An exposed strand edge poses a double chemical problem: its backbone offers hydrogen bonds in a fixed geometry, while the side chains around it each call for a suitable partner. On this target, cinnamyl-alcohol dehydrogenase from flowering plants (Mesangiospermae), the edge lies among aromatic rings, small polar groups and charged residues.

Target sequence: MAAESQTESGNCSAWAAKDPSGVLSPHSFNRRAVRHDDVSLRITHCGVCYADVIWTKNRHNDSVYPLVPGHEIAGVVTEVGSDVKGFKLGDHVAVGTYVNSCRDCDNCNSFLDNHCSKFVFTFNGVDTDGTVTKGGYSSHIVVHERFSLDS

Starting minibinder, 94 residues: QIFQIGDIYFYDPKEKKFYLRTDDGDEEVEVKPPVSFRLRFDEDINPKEVELLFNDDDDDDDDGEFTQEQAQEILEMIANIFLQAEEEEEEENQ

Folding the sequences together gives this model.
């Protein structure tokens, strides 16, 4: 059977680089389900940074393909975890360069997560669960509430 | 196809040029730093708009500051996205 709908599935649509040519193409993959401390947002806009070109083209020799760039994300909250207090459905939020930290260093324990030496980049990073992060050229993103900013 | 950037600017992804629409016609404008680009996608991740922001971010934060060569590479990446979406749309309409 060659039905693409049966062999191609995912809850998130994206533009991804598949090689270092610099060309992005359509891609589908799975975002994690919202956990108790996560926020999910539908992405409406993504700022373009030169980092998007750099990693698409593998200029630092550490790009992992398929690579979904974008770390200047804007969107609207569509789901909040049961423990989330600072956001609600319909809020306009942004996600920047980082989507996680180690959560167990002096900076993280003092709410200075953006000063953590073990940042997880919004794309092409390795998250705490071992997965490679995918960025804002996508239909939605799930992030810990600390890395969502009111916009 | 040409897409709107801000109120009266637009971008031609095939020629990789910016234009200002005037009463007398379209006038080419040069993209120079500092400038920021922002993409808008619909829910099916189709590209809809490129927003070009001329701002003074170099006062606070230089992350968005580009050389002219960097801006051209960004425009090439954006243009490839829009050209692919245009080609797929043309094939569907045949």
């Amino acid at each position: 059977m060659a039905a693409e709908s049966q062999t191609e599935s995912g809850n998130c649509s994206a533009w991804a680089a598949k090689d270092p040519s610099g060309v992005l193409s359509p891609h589908s993959f799975n975002r994690r389900a919202v956990r108790h401390d996560d926020v999910s947002l539908r992405i409406t806009h993504c700022g373009v940074c030169y980092a998007d070109v750099i990693w698409t083209k593998n200029r630092h020799n550490d790009s992992v393909y398929p690579l979904v760039p974008g770390h200047e994300i804007a969107g609207v909250v569509t789901e909040v975890g049961s423990d989330v207090k600072g956001f609600k459905l319909g809020d306009h939020v942004a996600v920047g360069t980082y989507v996680n930290s180690c959560r167990d260093c002096d900076n993280c324990n003092s709410f200075l997560d953006n000063h953590c030496s073990k940042f997880v980049f919004t794309f092409n990073g390795v998250d705490t669960d071992g997965t490679v992060t995918k960025g804002g050229y996508s239909s939605h993103i799930v992030v810990h509430e600390r890395f969502s900013l009111d916009s | 196809q040409i897409f709107q950037i801000g109120d009266i600017y637009f971008y031609d992804p095939k020629e990789k040029k910016f234009y200002l629409r005037t009463d007398d016609g379209d006038e080419e404008v040069e993209v120079k730093p500092p400038v920021s680009f922002r993409l808008r996608f619909d829910e099916d991740i189709n590209p809809k708009e490129v927003e070009l922001l001329f701002n003074d971010d170099d006062d606070d934060d230089d992350d968005g500051e580009f050389t002219q060569e960097q801006a051209q590479e960004i425009l090439e990446m954006i243009a490839n996205i829009f050209l692919q979406a245009e080609e797929e749309e043309e094939e569907e309409n045949q």

All structures and binding changes here come from computational prediction, with nothing measured in the lab. The binder lays one strand along the target's T44 to V48 and a helix across the target's Y50, L24 and W15. Each design is compared with the baseline, the best sequence so far, and every substitution is in the binder.

## Design 1: positions 41 and 73

The substitutions are F to T at position 41 and E to R at position 73. The binder's F41 touches target W15 and pairs backbones with T44. Its E73 hydrogen-bonds to target Y50, touches V53 and forms salt bridges with K57 and R59.

Against the target, the pair makes for a far worse predicted binder. No reliable bound arrangement emerges, so there are no new contacts to read. Placing a positive charge beside two others is a plausible cause, as is losing the aromatic ring.

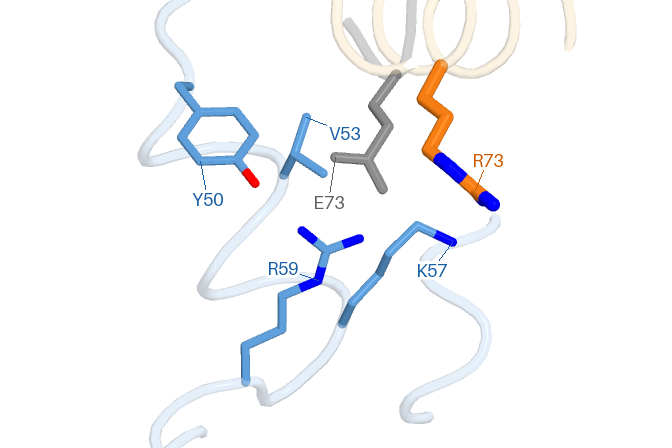
E to R at position 73, with the old side chain gray, the new one orange and target Y50, V53, K57 and R59 blue. Throughout, dashed lines are the polar contacts of just the one model drawn; only those that persist from model to model count as bonds in the text.

## Design 2: positions 38 and 45

R to T at position 38 comes with I to N at position 45. In the strand, R38 rests on target H45 and G47. In the following loop, I45 touches target S13, W15 and S138, with a backbone hydrogen bond to W15.

What these substitutions do, basically, is boost predicted binding, and both enter the baseline. T38 keeps the same neighbors. N45 retains the backbone bond, reaches target S139 and adds hydrogen bonds to the backbone of A14 and S138. An amide can satisfy polar groups that isoleucine cannot, which may explain the gain, although T38 could contribute.

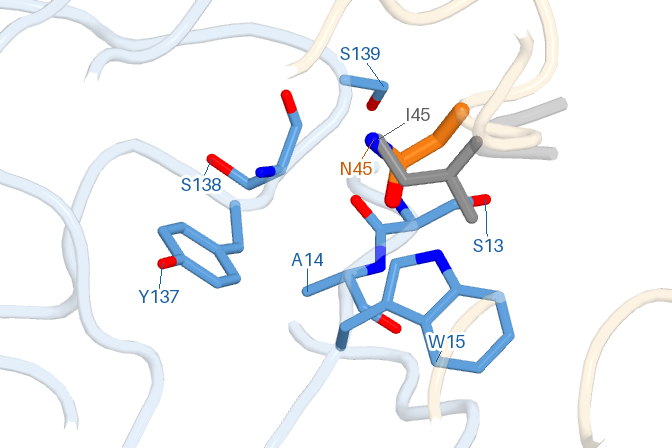
I to N at position 45, with target S13, A14, W15, S138 and S139.

## Design 3: positions 73 and 78

The helix takes E to Y at position 73 and I to Y at position 78. In this baseline, E73 engages target Y50, V53 and R59, while I78 touches target V48.

The variant's affinity is estimated to be far lower than the baseline's. Y78 gains a hydrogen bond to target Y137, but Y73 merely leans on target K57. Losing glutamate's salt bridge and hydrogen bond probably costs more than the rings supply, and their bulk may also disturb the fit.

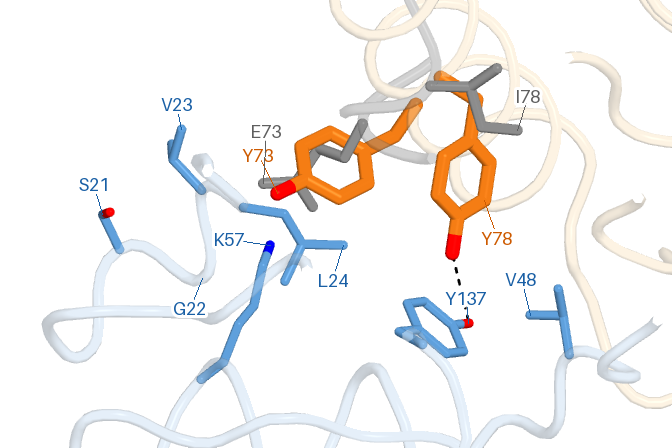
E to Y at position 73 and I to Y at position 78, with the old binder laid onto the new pose near target V48, K57 and Y137.

## Design 4: positions 54 and 81

This design combines F to Y at position 54 with I to M at position 81. F54 has no lasting target contact, while I81 sits against target W15, L24 and Y137.

The combination makes for a better predicted binder and becomes the baseline. Y54 stays off the interface, and M81 meets the same partners as before. Nearby, the binder's Q84 gains a hydrogen bond to the backbone of target L24. Flexible, unbranched methionine may let the helix settle more comfortably, though its effect is not separated from that of Y54.

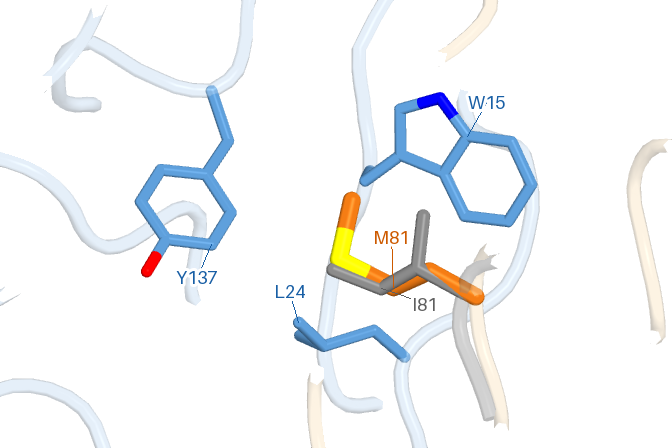
I to M at position 81, with target W15, L24 and Y137.

## Design 5: positions 66 and 74

Next come F to M at position 66 and I to T at position 74. Both old residues touch target Y50, and I74 also meets target V48.

What the pair does is reduce modelled binding. M66 reaches target C49 and Y50, but T74 keeps only V48. The smaller, more polar threonine probably covers this hydrophobic patch less well, and the missing phenyl ring may matter too.

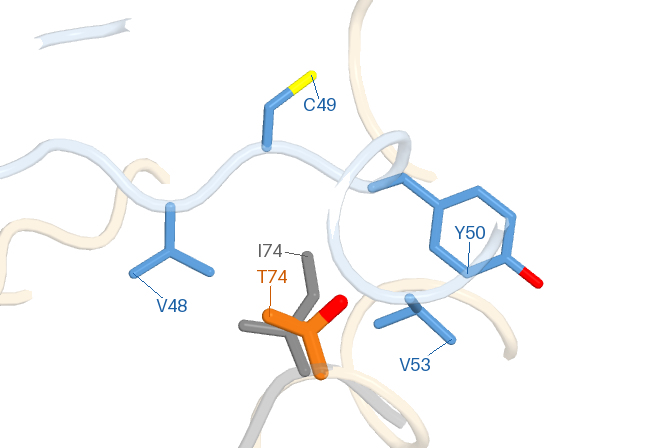
I to T at position 74, with target V48, C49, Y50 and V53.

## Design 6: positions 45 and 70

N to P at position 45 accompanies Q to E at position 70. N45 hydrogen-bonds to the target backbone at A14 and S138, and Q70 lies against target Y50.

Estimated affinity is lower than the baseline's. E70 still touches Y50, and P45 keeps the backbone bond to target W15, but the bonds to A14 and S138 disappear. Proline's lack of a side-chain amide is a likely reason, with the new charge another possibility.

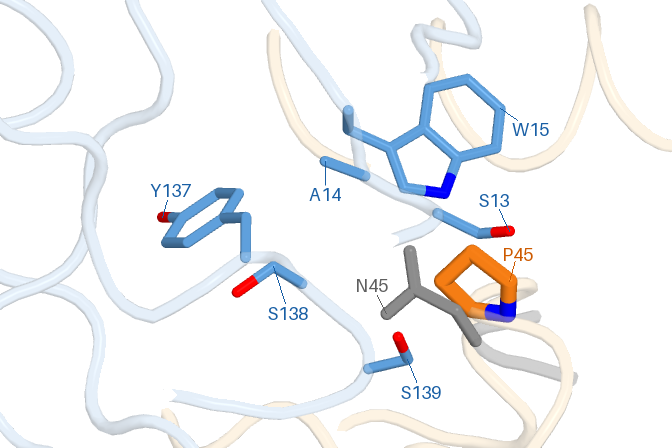
N to P at position 45, with target S13, A14, W15 and S138.

## Design 7: positions 39, 66 and 77

The substitutions are L to F at position 39, F to Y at position 66 and M to R at position 77. On the target, L39 touches V48 and Y137, F66 touches Y50, and M77 touches L24, V53 and Y137.

Together they make for a far worse predicted binder. F39 keeps leucine's partners, and Y66 hydrogen-bonds to the backbone of target V48. R77 bonds to target G22, D52 and T56 but leaves Y137. Those hydrogen bonds may not repay the cost of placing a charge among hydrophobic groups, though any of the substitutions could be responsible.

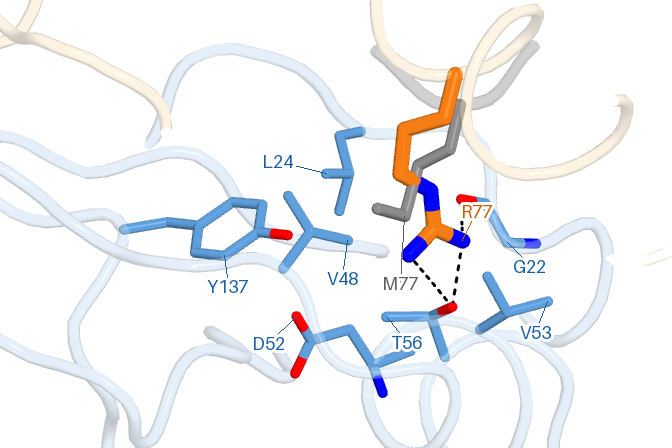
M to R at position 77, with target G22, L24, D52, V53, T56 and Y137.

## Design 8: positions 39 and 43

L to Y at position 39 joins E to D at position 43. L39 pairs backbones with target C46 and nestles against V48 and Y137, while E43 has no regular partner.

The predicted effect is to reduce binding. Y39 preserves those contacts and D43 gains a salt bridge to target R42, but the binder's F41 loses touch with target Y137. A ring at 39 may crowd its neighbors, which would also fit the phenylalanine result.

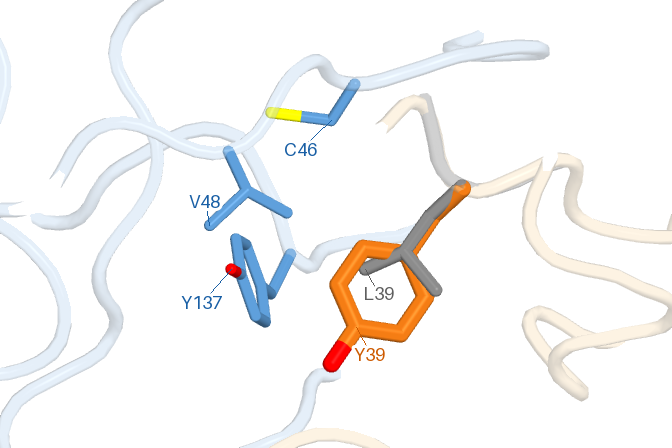
L to Y at position 39, with target C46, V48 and Y137.

## Design 9: positions 2, 51 and 90

This design carries I to L at position 2, E to I at position 51 and E to A at position 90. None of the old residues consistently touches the target.

Its affinity is estimated to be higher than the baseline's, and all three substitutions are carried forward. The new residues also lack steady contacts, so the interface does not explain the gain. Isoleucine suits a strand and alanine a helix, so they might support the binder's fold.

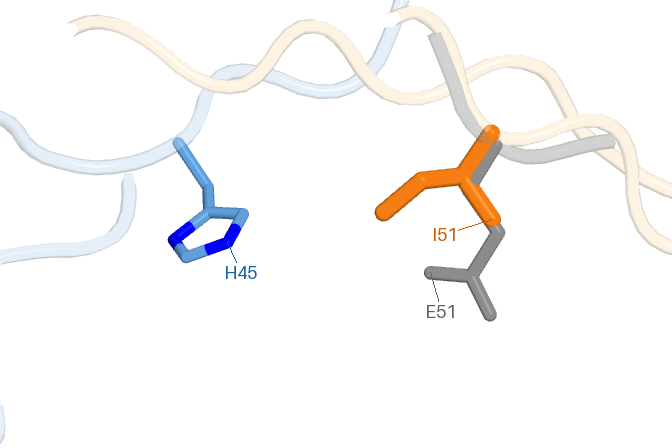
E to I at position 51, with target H45.

## Design 10: positions 3 and 70

F to L at position 3 is paired with Q to E at position 70. F3 lies outside the interface, and Q70 rests on target Y50.

Against the target, this makes for a worse predicted binder. L3 remains outside and E70 still meets Y50, so the contacts leave the decline unexplained.

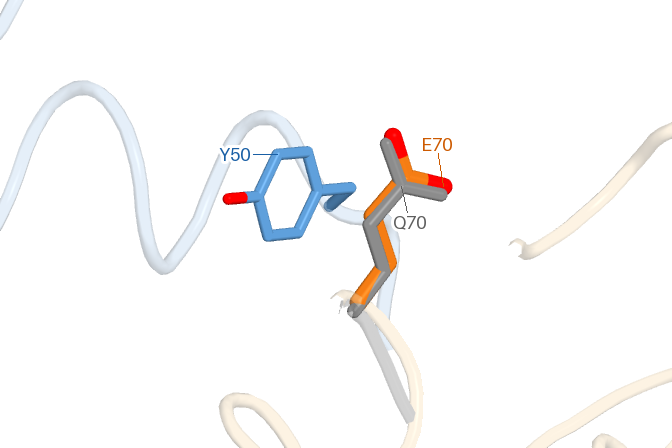
Q to E at position 70, with target Y50.

## Design 11: positions 3, 70 and 71

F to L at position 3 and Q to E at position 70 now come with A to L at position 71. Of the old residues, only Q70 has a steady partner, target Y50.

What the trio does, basically, is reduce expected binding relative to the baseline. E70 keeps that partner and neither leucine finds one. Adding L71 does not rescue the other substitutions, and the cause remains unclear.

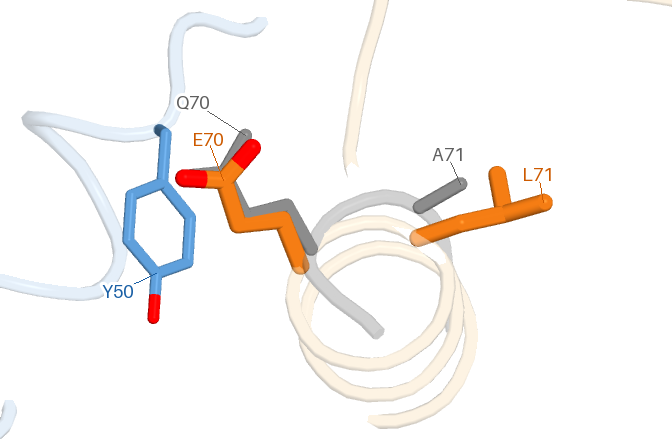
Q to E at position 70 and A to L at position 71, with target Y50.

## Design 12: positions 37 and 75

The changes are F to M at position 37 and L to I at position 75. F37 lies against target V48 and pairs with its backbone, while L75 has no stable target contact.

This variant's computed affinity is lower than the baseline's. M37 keeps both interactions and I75 adds none. The contacts give no clear reason, though a rigid ring may cover valine better than a flexible chain does.

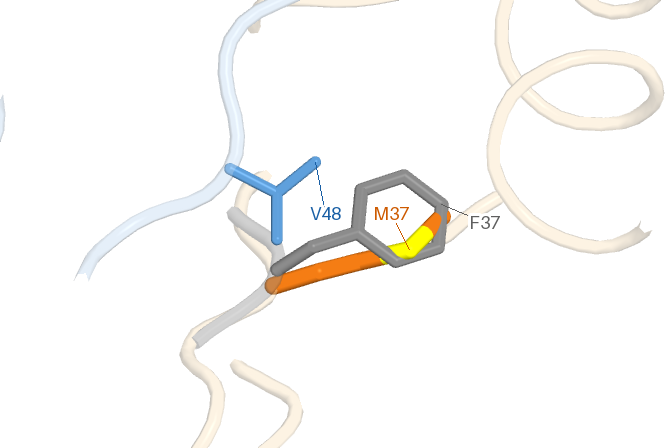
F to M at position 37, with target V48.

## Design 13: positions 70, 78 and 88

The helix receives Q to E at position 70, I to L at position 78 and E to I at position 88. Q70 touches target Y50, while I78 and E88 only graze target V48 and P26, respectively.

These make for an essentially unchanged predicted binder, and the baseline stays. E70 keeps its contact, and L78 and I88 sit more firmly on their partners, but the binder's L39 loses target V48. Gains and losses may cancel.

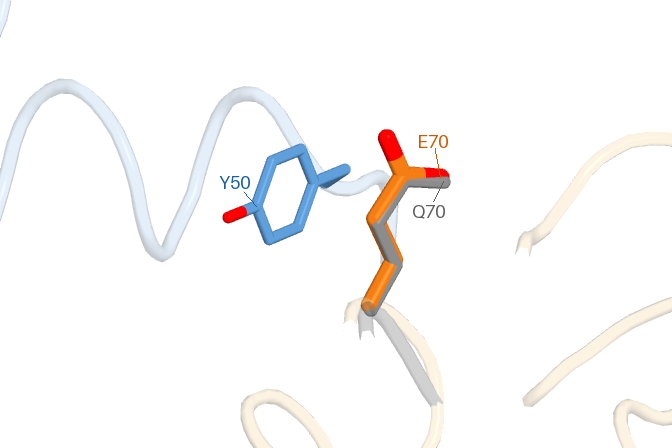
Q to E at position 70, beside target Y50.

## Design 14: positions 23, 64 and 71

Here the substitutions are D to G at position 23, G to V at position 64 and A to L at position 71. None of these sites holds a persistent target contact.

What they do is weaken predicted binding. The new residues stay off the interface, yet the binder's E73 loses its salt bridge to target K57, and Q84 its bond to target L24. Moving glycines into and out of loops may shift the fold enough to affect distant contacts.

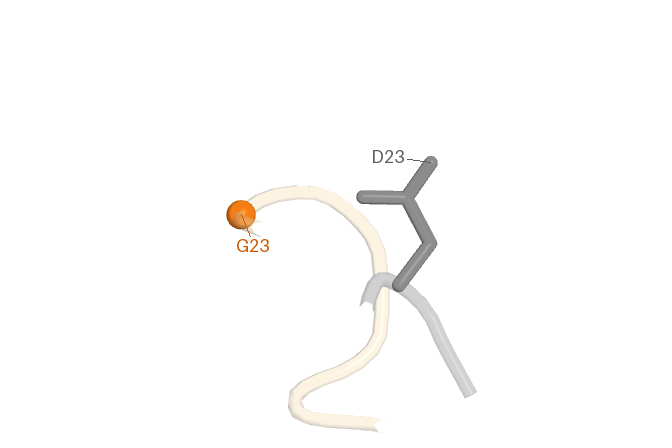
D to G at position 23, with the old binder laid onto the new pose and no target residue near enough to draw.

## Design 15: positions 45, 81 and 84

N to A at position 45 comes with M to S at position 81 and Q to M at position 84. N45 bonds to target A14 and S138, and M81 covers target W15, L24 and Y137. Q84 touches target W15 and S25 and bonds to L24.

Affinity is estimated to fall below the baseline's. A45 loses the side-chain hydrogen bonds, S81 touches only L24, bonding to its backbone, and M84 has no steady partner. Lost polar bonds and thinner hydrophobic cover probably both contribute.

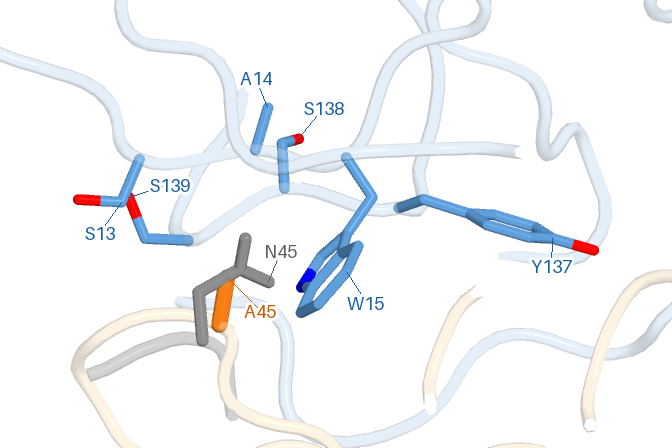
N to A at position 45, with target S13, A14, W15, S138 and S139.

## Design 16: positions 39 and 88

L to G at position 39 is combined with E to W at position 88. L39 pairs with target C46 and contacts V48 and Y137, while E88 just brushes target P26.

The pair makes for a far worse predicted binder. W88 rests on P26, but G39 loses leucine's contacts and only skims target T44 and H45. The binder's N45 also loses its bonds to target A14 and S138. Flexible glycine probably loosens both the strand and the loop beyond it, although its effect is not isolated.

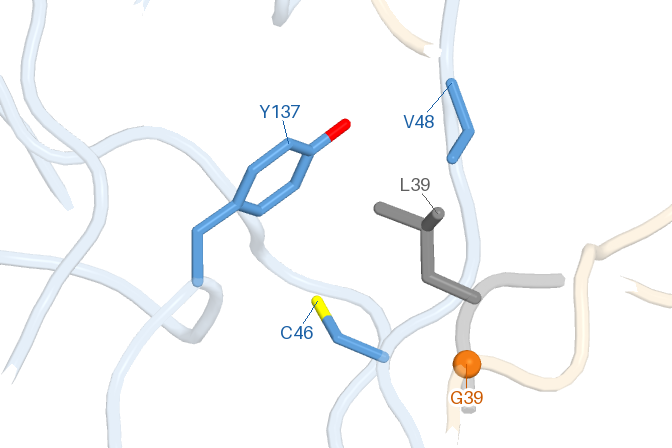
L to G at position 39, with target C46, V48 and Y137.

## What the target wants

Design 9 is the best overall and is predicted to bind far better than the start. It carries L2, T38, N45, I51, Y54, M81 and A90.

Final sequence: QLFQIGDIYFYDPKEKKFYLRTDDGDEEVEVKPPVSFTLRFDEDNNPKEVILLYNDDDDDDDDGEFTQEQAQEILEMIANMFLQAEEEEAEENQ

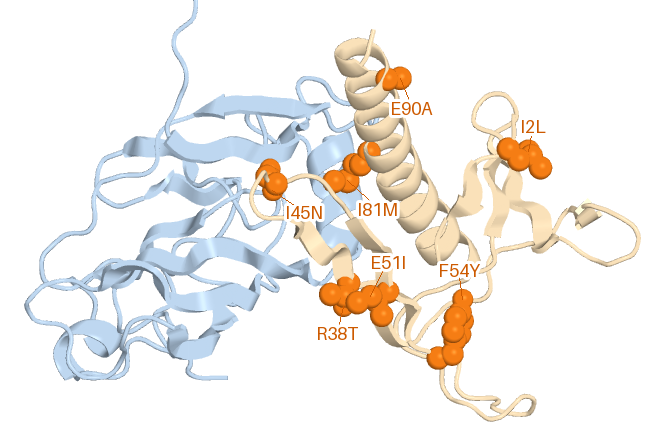
The final complex, with the target pale blue, the binder pale orange and side chains that differ from the start as orange spheres.

The predictions favor a binder strand whose positions 37, 39 and 41 pair with the backbone of target V48, C46 and T44, with phenylalanines flanking a leucine. In the next loop, they favor asparagine at 45, whose amide reaches the backbone of target A14 and S138.

Along the helix, they favor hydrophobic I74, M77 and M81 over the target surface formed by V48, Y50, L24, Y137 and W15. Glutamate at 73 complements target Y50, K57 and R59. The binder's F66 and neutral Q70 also rest on Y50, and its Q84 bonds to the backbone of target L24.

Because the substitutions come in groups, each preference is an inference. The predictions argue against glycine or an aromatic ring at 39, losing the amide at 45 or the acid at 73, arginine at 77, and small polar residues at 74 or 81. They also respond to changes away from the interface, and they do not reliably reward an extra hydrogen bond or salt bridge when existing packing is disturbed.